# Nanobody swaps against a RelE/StbE family toxin

The target was an addiction module toxin of the RelE/StbE family from Alphaproteobacteria.

Target sequence: MGVPGHQGVKVEYSARARRDLELAEAEMAARSPSGARRVLLRLAKRIHDLVDMPFQGRISRVAGARELVVTRTPYIVFYNVTDDVVTILTVRHAARKPLG

Starting nanobody, numbered sequentially along the chain: QVQLVESGGGLVQAGGSLRLACIASGRTSSILAIAWFRQAPGKEREFVAAIYPGIDFAYYGESVKGRFTISRDNAKNTVYLQMNRLKPEDTAVYFCAAATPDSSEYDWDDAFTFWGQGTQVTVSS

Backbone model:
Amino acid sequence: MGVPGHQGVKVEYSARARRDLELAEAEMAARSPSGARRVLLRLAKRIHDLVDMPFQGRISRVAGARELVVTRTPYIVFYNVTDDVVTILTVRHAARKPLG
Amino acid sequence: QVQLVESGGGLVQAGGSLRLACIASGRTSSILAIAWFRQAPGKEREFVAAIYPGIDFAYYGESVKGRFTISRDNAKNTVYLQMNRLKPEDTAVYFCAAATPDSSEYDWDDAFTFWGQGTQVTVSS
Repeated sequence: MGVPGHQGVKVEYSARARRDLELAEAEMAARSPSGARRVLLRLAKRIHDLVDMPFQGRISRVAGARELVVTRTPYIVFYNVTDDVVTILTVRHAARKPLG
Repeated sequence: QVQLVESGGGLVQAGGSLRLACIASGRTSSILAIAWFRQAPGKEREFVAAIYPGIDFAYYGESVKGRFTISRDNAKNTVYLQMNRLKPEDTAVYFCAAATPDSSEYDWDDAFTFWGQGTQVTVSS
């Protein structure tokens, strides 16, 4: 397995992914502020796991991307891996139509 | 292990400002989130604000949104809470807390396993 060491892998966020997280938080907080905090923590944990296991997400229909299902949330994280960088591309609600 | 020390509390008149600091040490690279909580005498602990350092994303409780700003300085392993337009009801002991990947549960109450000792904020009318 060509997985880089955990100390060398960086996680970066696209502008789209940052906006997606803001919108997701706002939507969740309107219904349950405590639920929004819980979901954000789960997202943070699953994304952190990519430092050690960058290829754990399934290959996406979007070329060059992988998908990470965040359990106990309705969200899927789309990301790619280039060299030692994991780039979070978008965060989408699982009930939406697949990308591409 | 993570250690947290709060500072910056004190007495301030209503309408004033304070900046709290949460200084982290130990295994700080494992921190998923730093949150501020507060507790007034006889009341339950209340969530105030959180920052997710990996994504630099901030989240606020409704009672403080628009008045408080959370930020971080990774070079100093410090998270700040800028508190503006303070009201007497903001009077409380403020605690910072950290969540790390070691928790098997990510329910909010169980995820924050490292806590500072707290710093008193008193807002006079």

Every structure and binding outcome here was predicted from a modeled interface, and none was measured.

## Y52M and Y59D

Both swaps fell in the nanobody's CDR2. Y52 lay against target L40 and L41 and hydrogen-bonded to the R37 backbone, while Y59 covered target E25, A36, R37 and L40 and bonded to the P33 backbone. Predicted binding was unchanged, and the starting design remained the running best. M52 still met both leucines, and D59 formed a salt bridge with R37 that may have offset the loss of the ring.

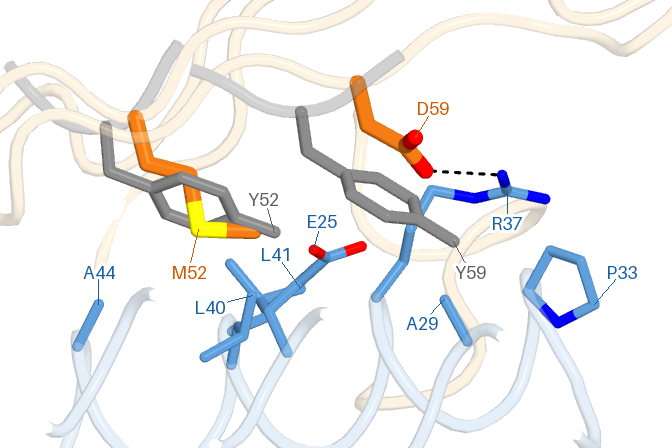
Y52M and Y59D near target E25, R37, L40 and L41, with old side chains gray, new ones orange and target residues blue. These views use one predicted model apiece and draw its polar contacts as dashes; some don't hold up in repeat predictions, and the text doesn't count them.

## L32D, Y52P and P101D

In CDR1, L32 rested on target L41, K45 and H48. Y52 covered the target's leucine pair, and P101 in CDR3 touched target K45. The candidate came out far behind in the prediction and could not be placed reliably. A carboxylate beside L41 or a proline distorting CDR2 might have been responsible, but the swaps could not be separated.

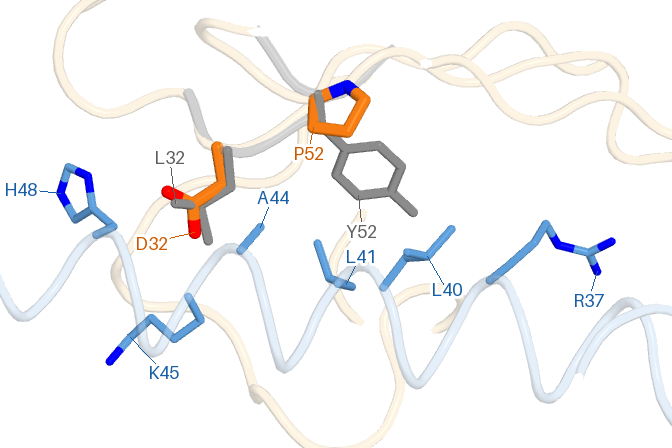
L32D and Y52P, laid onto the earlier design's pose, near target L40, L41, K45 and H48.

## I55S

I55 in CDR2 leaned on Y13, in a strand of the target. Predicted binding was reduced. S55 still reached Y13, and nanobody E105 gained a backbone hydrogen bond with target K45. The small, polar serine probably covered the aromatic ring less effectively than isoleucine.

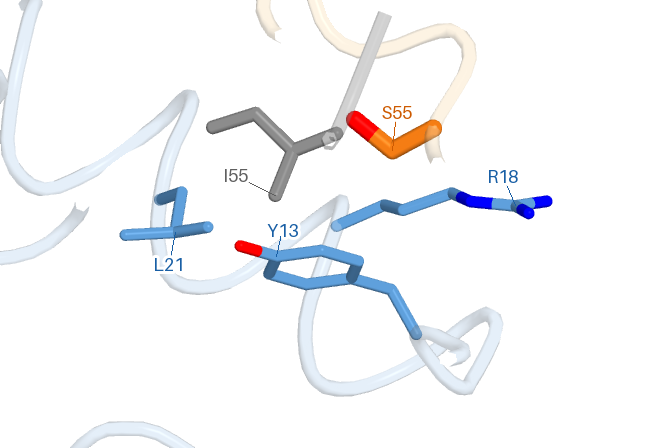
I55S beside target Y13, R18 and L21.

## D56W

D56 in CDR2 only grazed target R18. The swap left predicted binding unchanged. W56 found no lasting contact, suggesting that extra bulk at this edge of the interface had little to rest against.

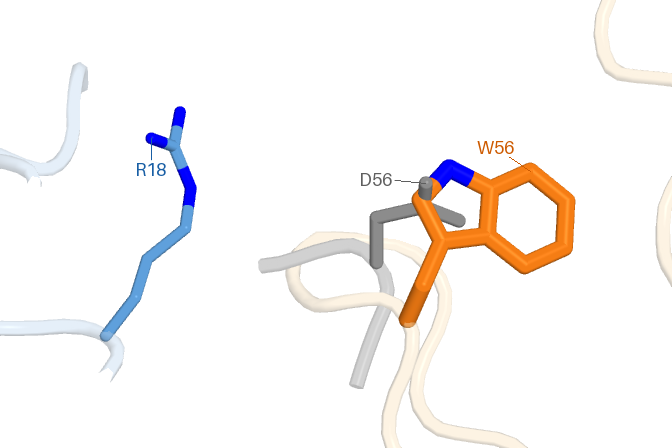
D56W near target R18.

## I55V, A99R and W108Y

I55 contacted target Y13. In CDR3, A99 brushed target L41 and W108 lay against target R37. Predicted binding was greatly reduced, and the model gave no dependable placement. Arginine at 99 may have put too much bulk and charge near L41, although either other swap could have contributed.

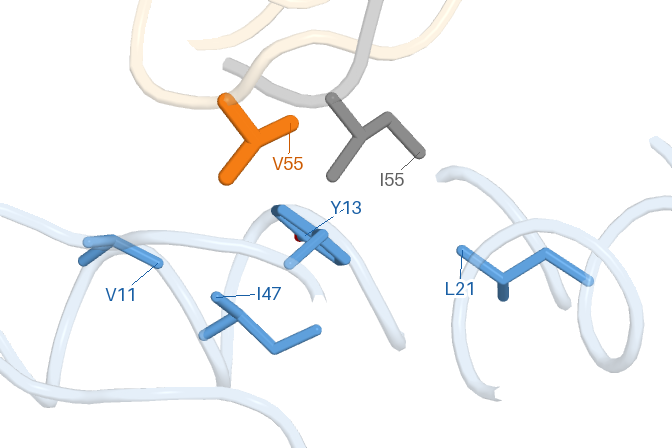
I55V among target V11, Y13, L21 and I47.

## S29R and D107R

S29 in CDR1 and D107 in CDR3 made only glancing contacts, with target H48 and R42 respectively. The candidate came out level in the prediction. R29 merely skimmed target H48 and R107 skimmed target R38, so both probably sat too far out for their charge to matter much.

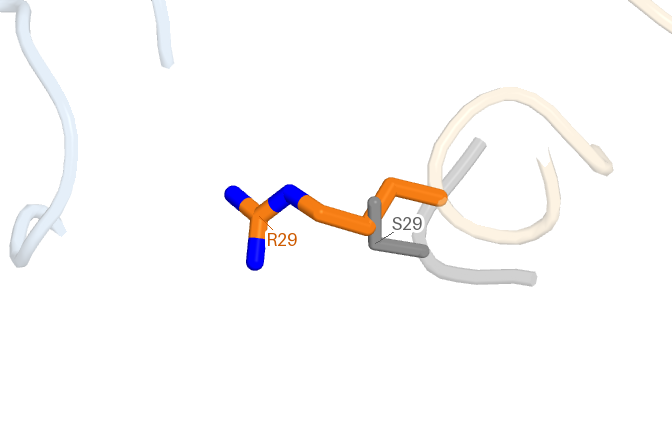
S29R, with no target residue close enough to be drawn.

## Y52F and E105Y

Y52 bonded to the target's R37 backbone and covered L40 and L41, while E105 in CDR3 formed a salt bridge with target R72. Predicted binding was unchanged, so neither swap was kept. F52 gave up the hydrogen bond but retained the leucines and reached target A44. Y105 traded the salt bridge for contact with target R42 and K45, including a backbone hydrogen bond with R42. Gains and losses may have balanced.

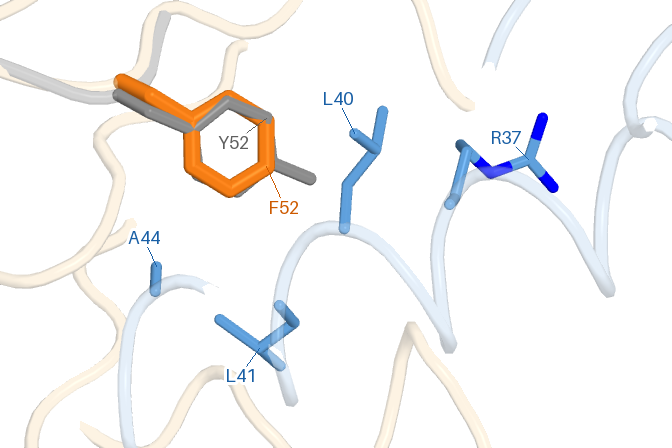
Y52F beside target R37, L40, L41 and A44.

## Y52D and Y106N

Y52 sat on the target's leucine pair, and Y106 in CDR3 lay along target R42 and K45. This candidate fell behind in the prediction. The nanobody shifted, D52 only brushed target A44, N106 hardly reached target R72, and nanobody F57 lost target L21. A short, charged side chain probably suited the leucines poorly, though the loss of the ring at 106 may also have mattered.

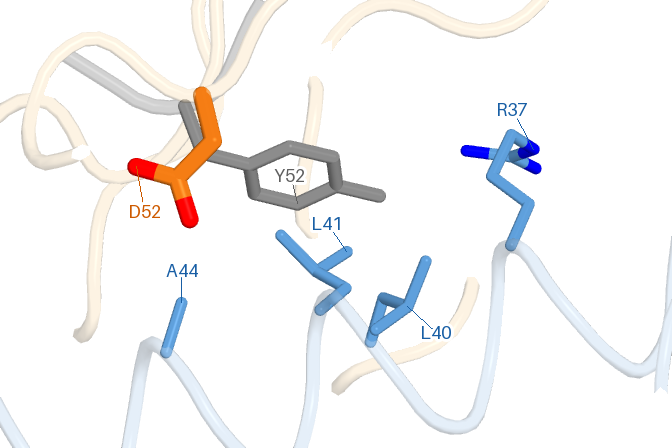
Y52D near target R37, L40, L41 and A44.

## L32W, Y59E and Y106L

L32 touched target L41, K45 and H48, Y59 spanned the surface from target E25 to L40, and Y106 met target R42 and K45. Predicted binding was reduced, with no trustworthy pose from which to read contacts. Tryptophan may have crowded position 32, or glutamate may have been repelled by target E25, but neither explanation was tested alone.

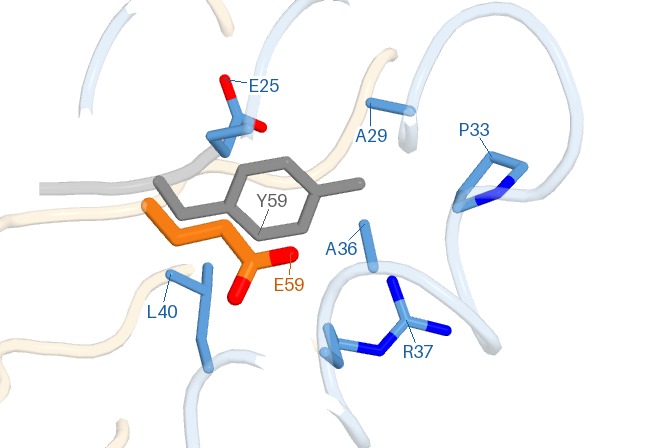
Y59E near target E25, P33, A36, R37 and L40.

## Y52F and W108F

Y52 contacted target R37, L40 and L41, and W108 rested on R37. Predicted binding was improved, and this candidate became the running best. F52 kept both leucines, while F108 held R37 and added L41. Nanobody I55 reached target A44, D56 formed a salt bridge with target R18, and P101 gained a backbone hydrogen bond with target K45. The smaller, less polar rings may have seated better around L41. Y52F had brought no gain alongside E105Y, but neither swap here was tested alone.

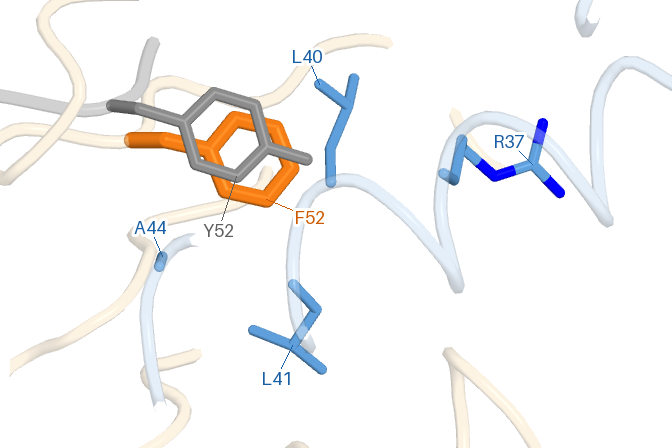
Y52F against target R37, L40, L41 and A44.

## P53I, P101V and Y106E

In the running best, P53 in CDR2 grazed target G2, and P101 touched target H48 and made a backbone hydrogen bond with K45. Y106 now only skimmed target R38 and R42. The candidate came out ahead in the prediction, and all three swaps were carried forward.

E106 formed salt bridges with target R42 and R72, V101 stayed on H48, and I53 had no stable contact. Nanobody S29 and I55 gained backbone hydrogen bonds with target H48 and R18, while some contacts lapsed, including the bridge from D56 to R18. Charge pairing may have helped, but replacing the prolines could also have let the loops settle differently.

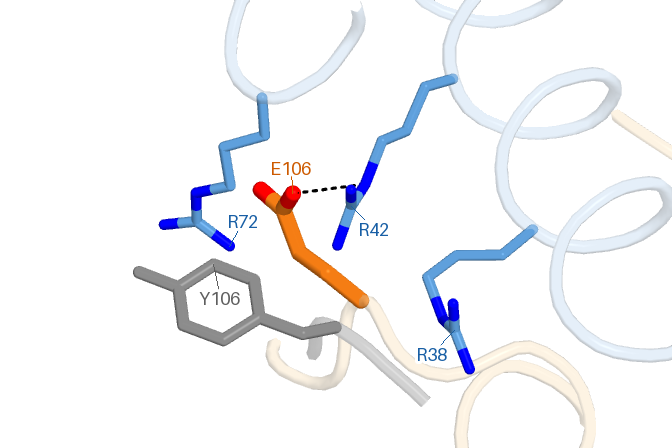
Y106E near target R38, R42 and R72.

## A33Y and F108E

A33 in CDR1 lightly touched target L41, and F108 covered target R37 and L41. Predicted binding was sharply reduced. Y33 met L41 and bonded to the R37 backbone, but E108 contacted only target S34 and made no salt bridge. Nanobody F52 lost L41, and S29 and G54 lost backbone hydrogen bonds. The added ring may have displaced F52, while glutamate removed nonpolar cover from the same patch.

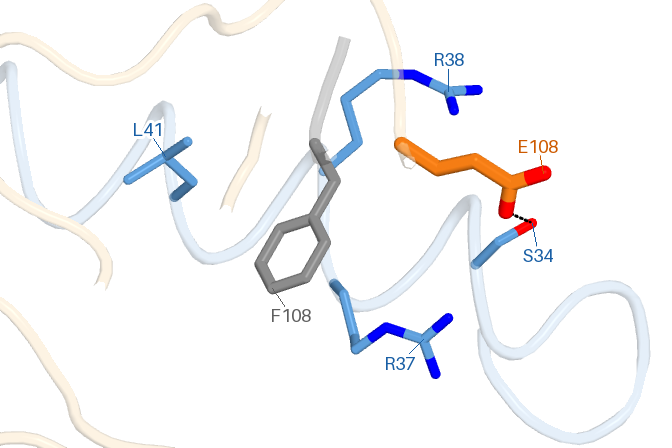
F108E near target S34, R37, R38 and L41.

## S29L, L32H and Y59I

S29 made a backbone hydrogen bond with target H48, and L32 contacted target L41, K45 and H48. Y59 covered target E25, A29, A36, R37 and L40 and bonded to the P33 backbone. The prediction put this candidate behind the running best. L29 and H32 preserved their predecessors' contacts, but I59 lost A29, A36 and the bond to P33. That shorter reach, without the salt bridge D59 had offered, was a plausible cost, as was a more polar residue at 32.

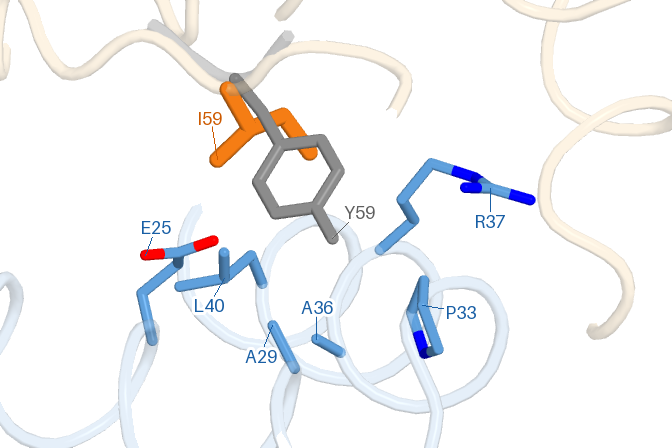
Y59I near target E25, A29, P33, A36, R37 and L40.

## G54A

G54 in CDR2 made a backbone hydrogen bond with target Y13. Predicted binding was improved, making this candidate the running best. A54 kept the bond and added contacts with target A44, I47 and H48, while nanobody I31, I34 and I53 picked up target M1. The new methyl group probably filled a small hollow against the helix and may also have steadied the loop.

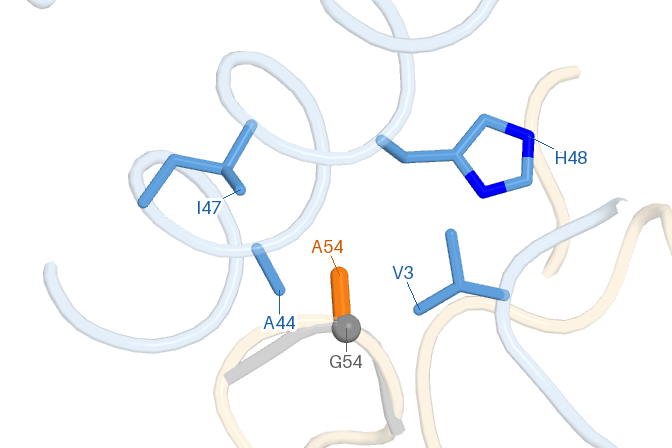
G54A beside target V3, A44, I47 and H48.

## S29N and E106Y

S29 now only brushed target G2 and H48, and E106 formed a salt bridge with target R72. Predicted binding was unchanged, and the running best stood. N29 made a backbone hydrogen bond with H48, Y106 grazed target R38, R42 and R72, and nanobody V101 lost its backbone bond with target K45. Unless N29 compensated, the salt bridge contributed little, which cautioned against crediting E106 alone for the earlier gain.

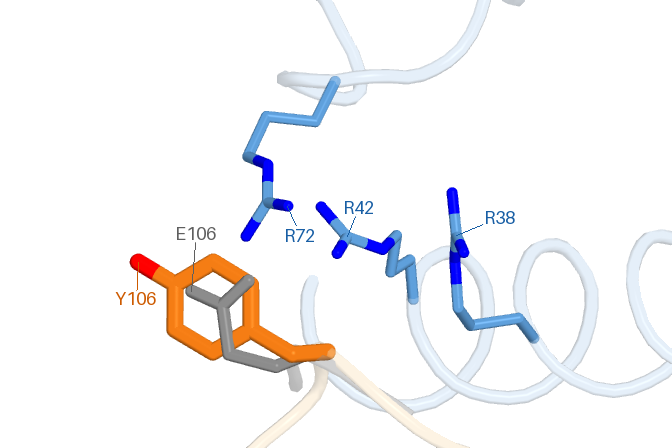
E106Y near target R38, R42 and R72.

## L32I

L32 lay against target L41, K45 and H48. The candidate came out even in the prediction, and the swap was not kept. I32 made the same contacts, and nanobody E105 gained a salt bridge with target R46. Either aliphatic isomer apparently fitted this site.

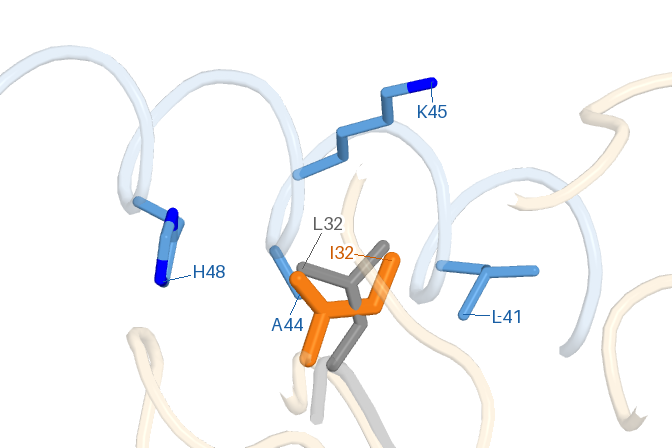
L32I against target L41, A44, K45 and H48.

## What the predictions favored

The overall best design carried Y52F, P53I, G54A, P101V, Y106E and W108F. It came out far ahead of the starting design in predicted binding, with a confidently modeled interface.

Final nanobody: QVQLVESGGGLVQAGGSLRLACIASGRTSSILAIAWFRQAPGKEREFVAAIFIAIDFAYYGESVKGRFTISRDNAKNTVYLQMNRLKPEDTAVYFCAAATVDSSEEDFDDAFTFWGQGTQVTVSS

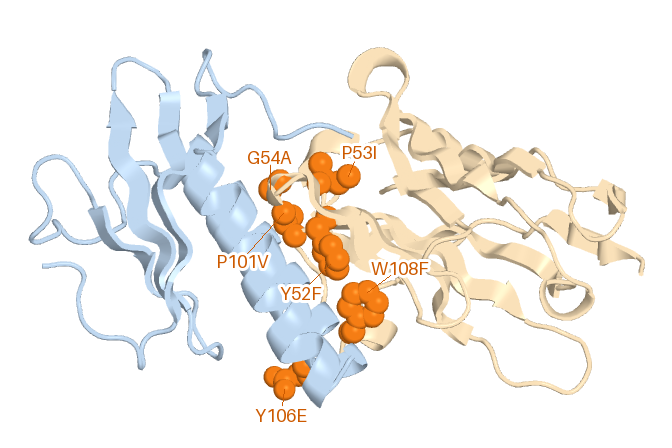
The whole final complex, with the target pale blue, the nanobody pale orange and side chains that differ from the start as orange spheres.

The predictions favored nonpolar cover of the target's helical surface, with CDR2 carrying much of the interface. On the nanobody, this meant phenylalanine at 52 over target L40 and L41, alanine at 54 against A44, I47 and H48, and isoleucine at 55 on Y13. Of these, the evidence was most direct for 54 and 55, which were each swapped alone. Nanobody F57 and Y59 extended the cover toward target L21, E25 and A36, although aspartate at 59 was tolerated alongside Y52M.

Outside CDR2, the predictions favored leucine or isoleucine at nanobody position 32 and phenylalanine at 108, which joined framework F47 on target R37. Nanobody V101 met target K45 and H48. Glutamates at 105 and 106 paired with target R72, but tyrosine was tolerated at either position, and the peripheral positions 29, 56 and 107 accepted large side chains without a predicted gain.

The predictions argued against serine at 55 and, less directly because the swaps came in groups, against acids at 32, 52 and 108, proline at 52, and bulky residues at 32, 33 and 99. Despite the target's many arginines, they favored keeping the area around its L40 and L41 closely fitted and nonpolar, with charge left to the rim.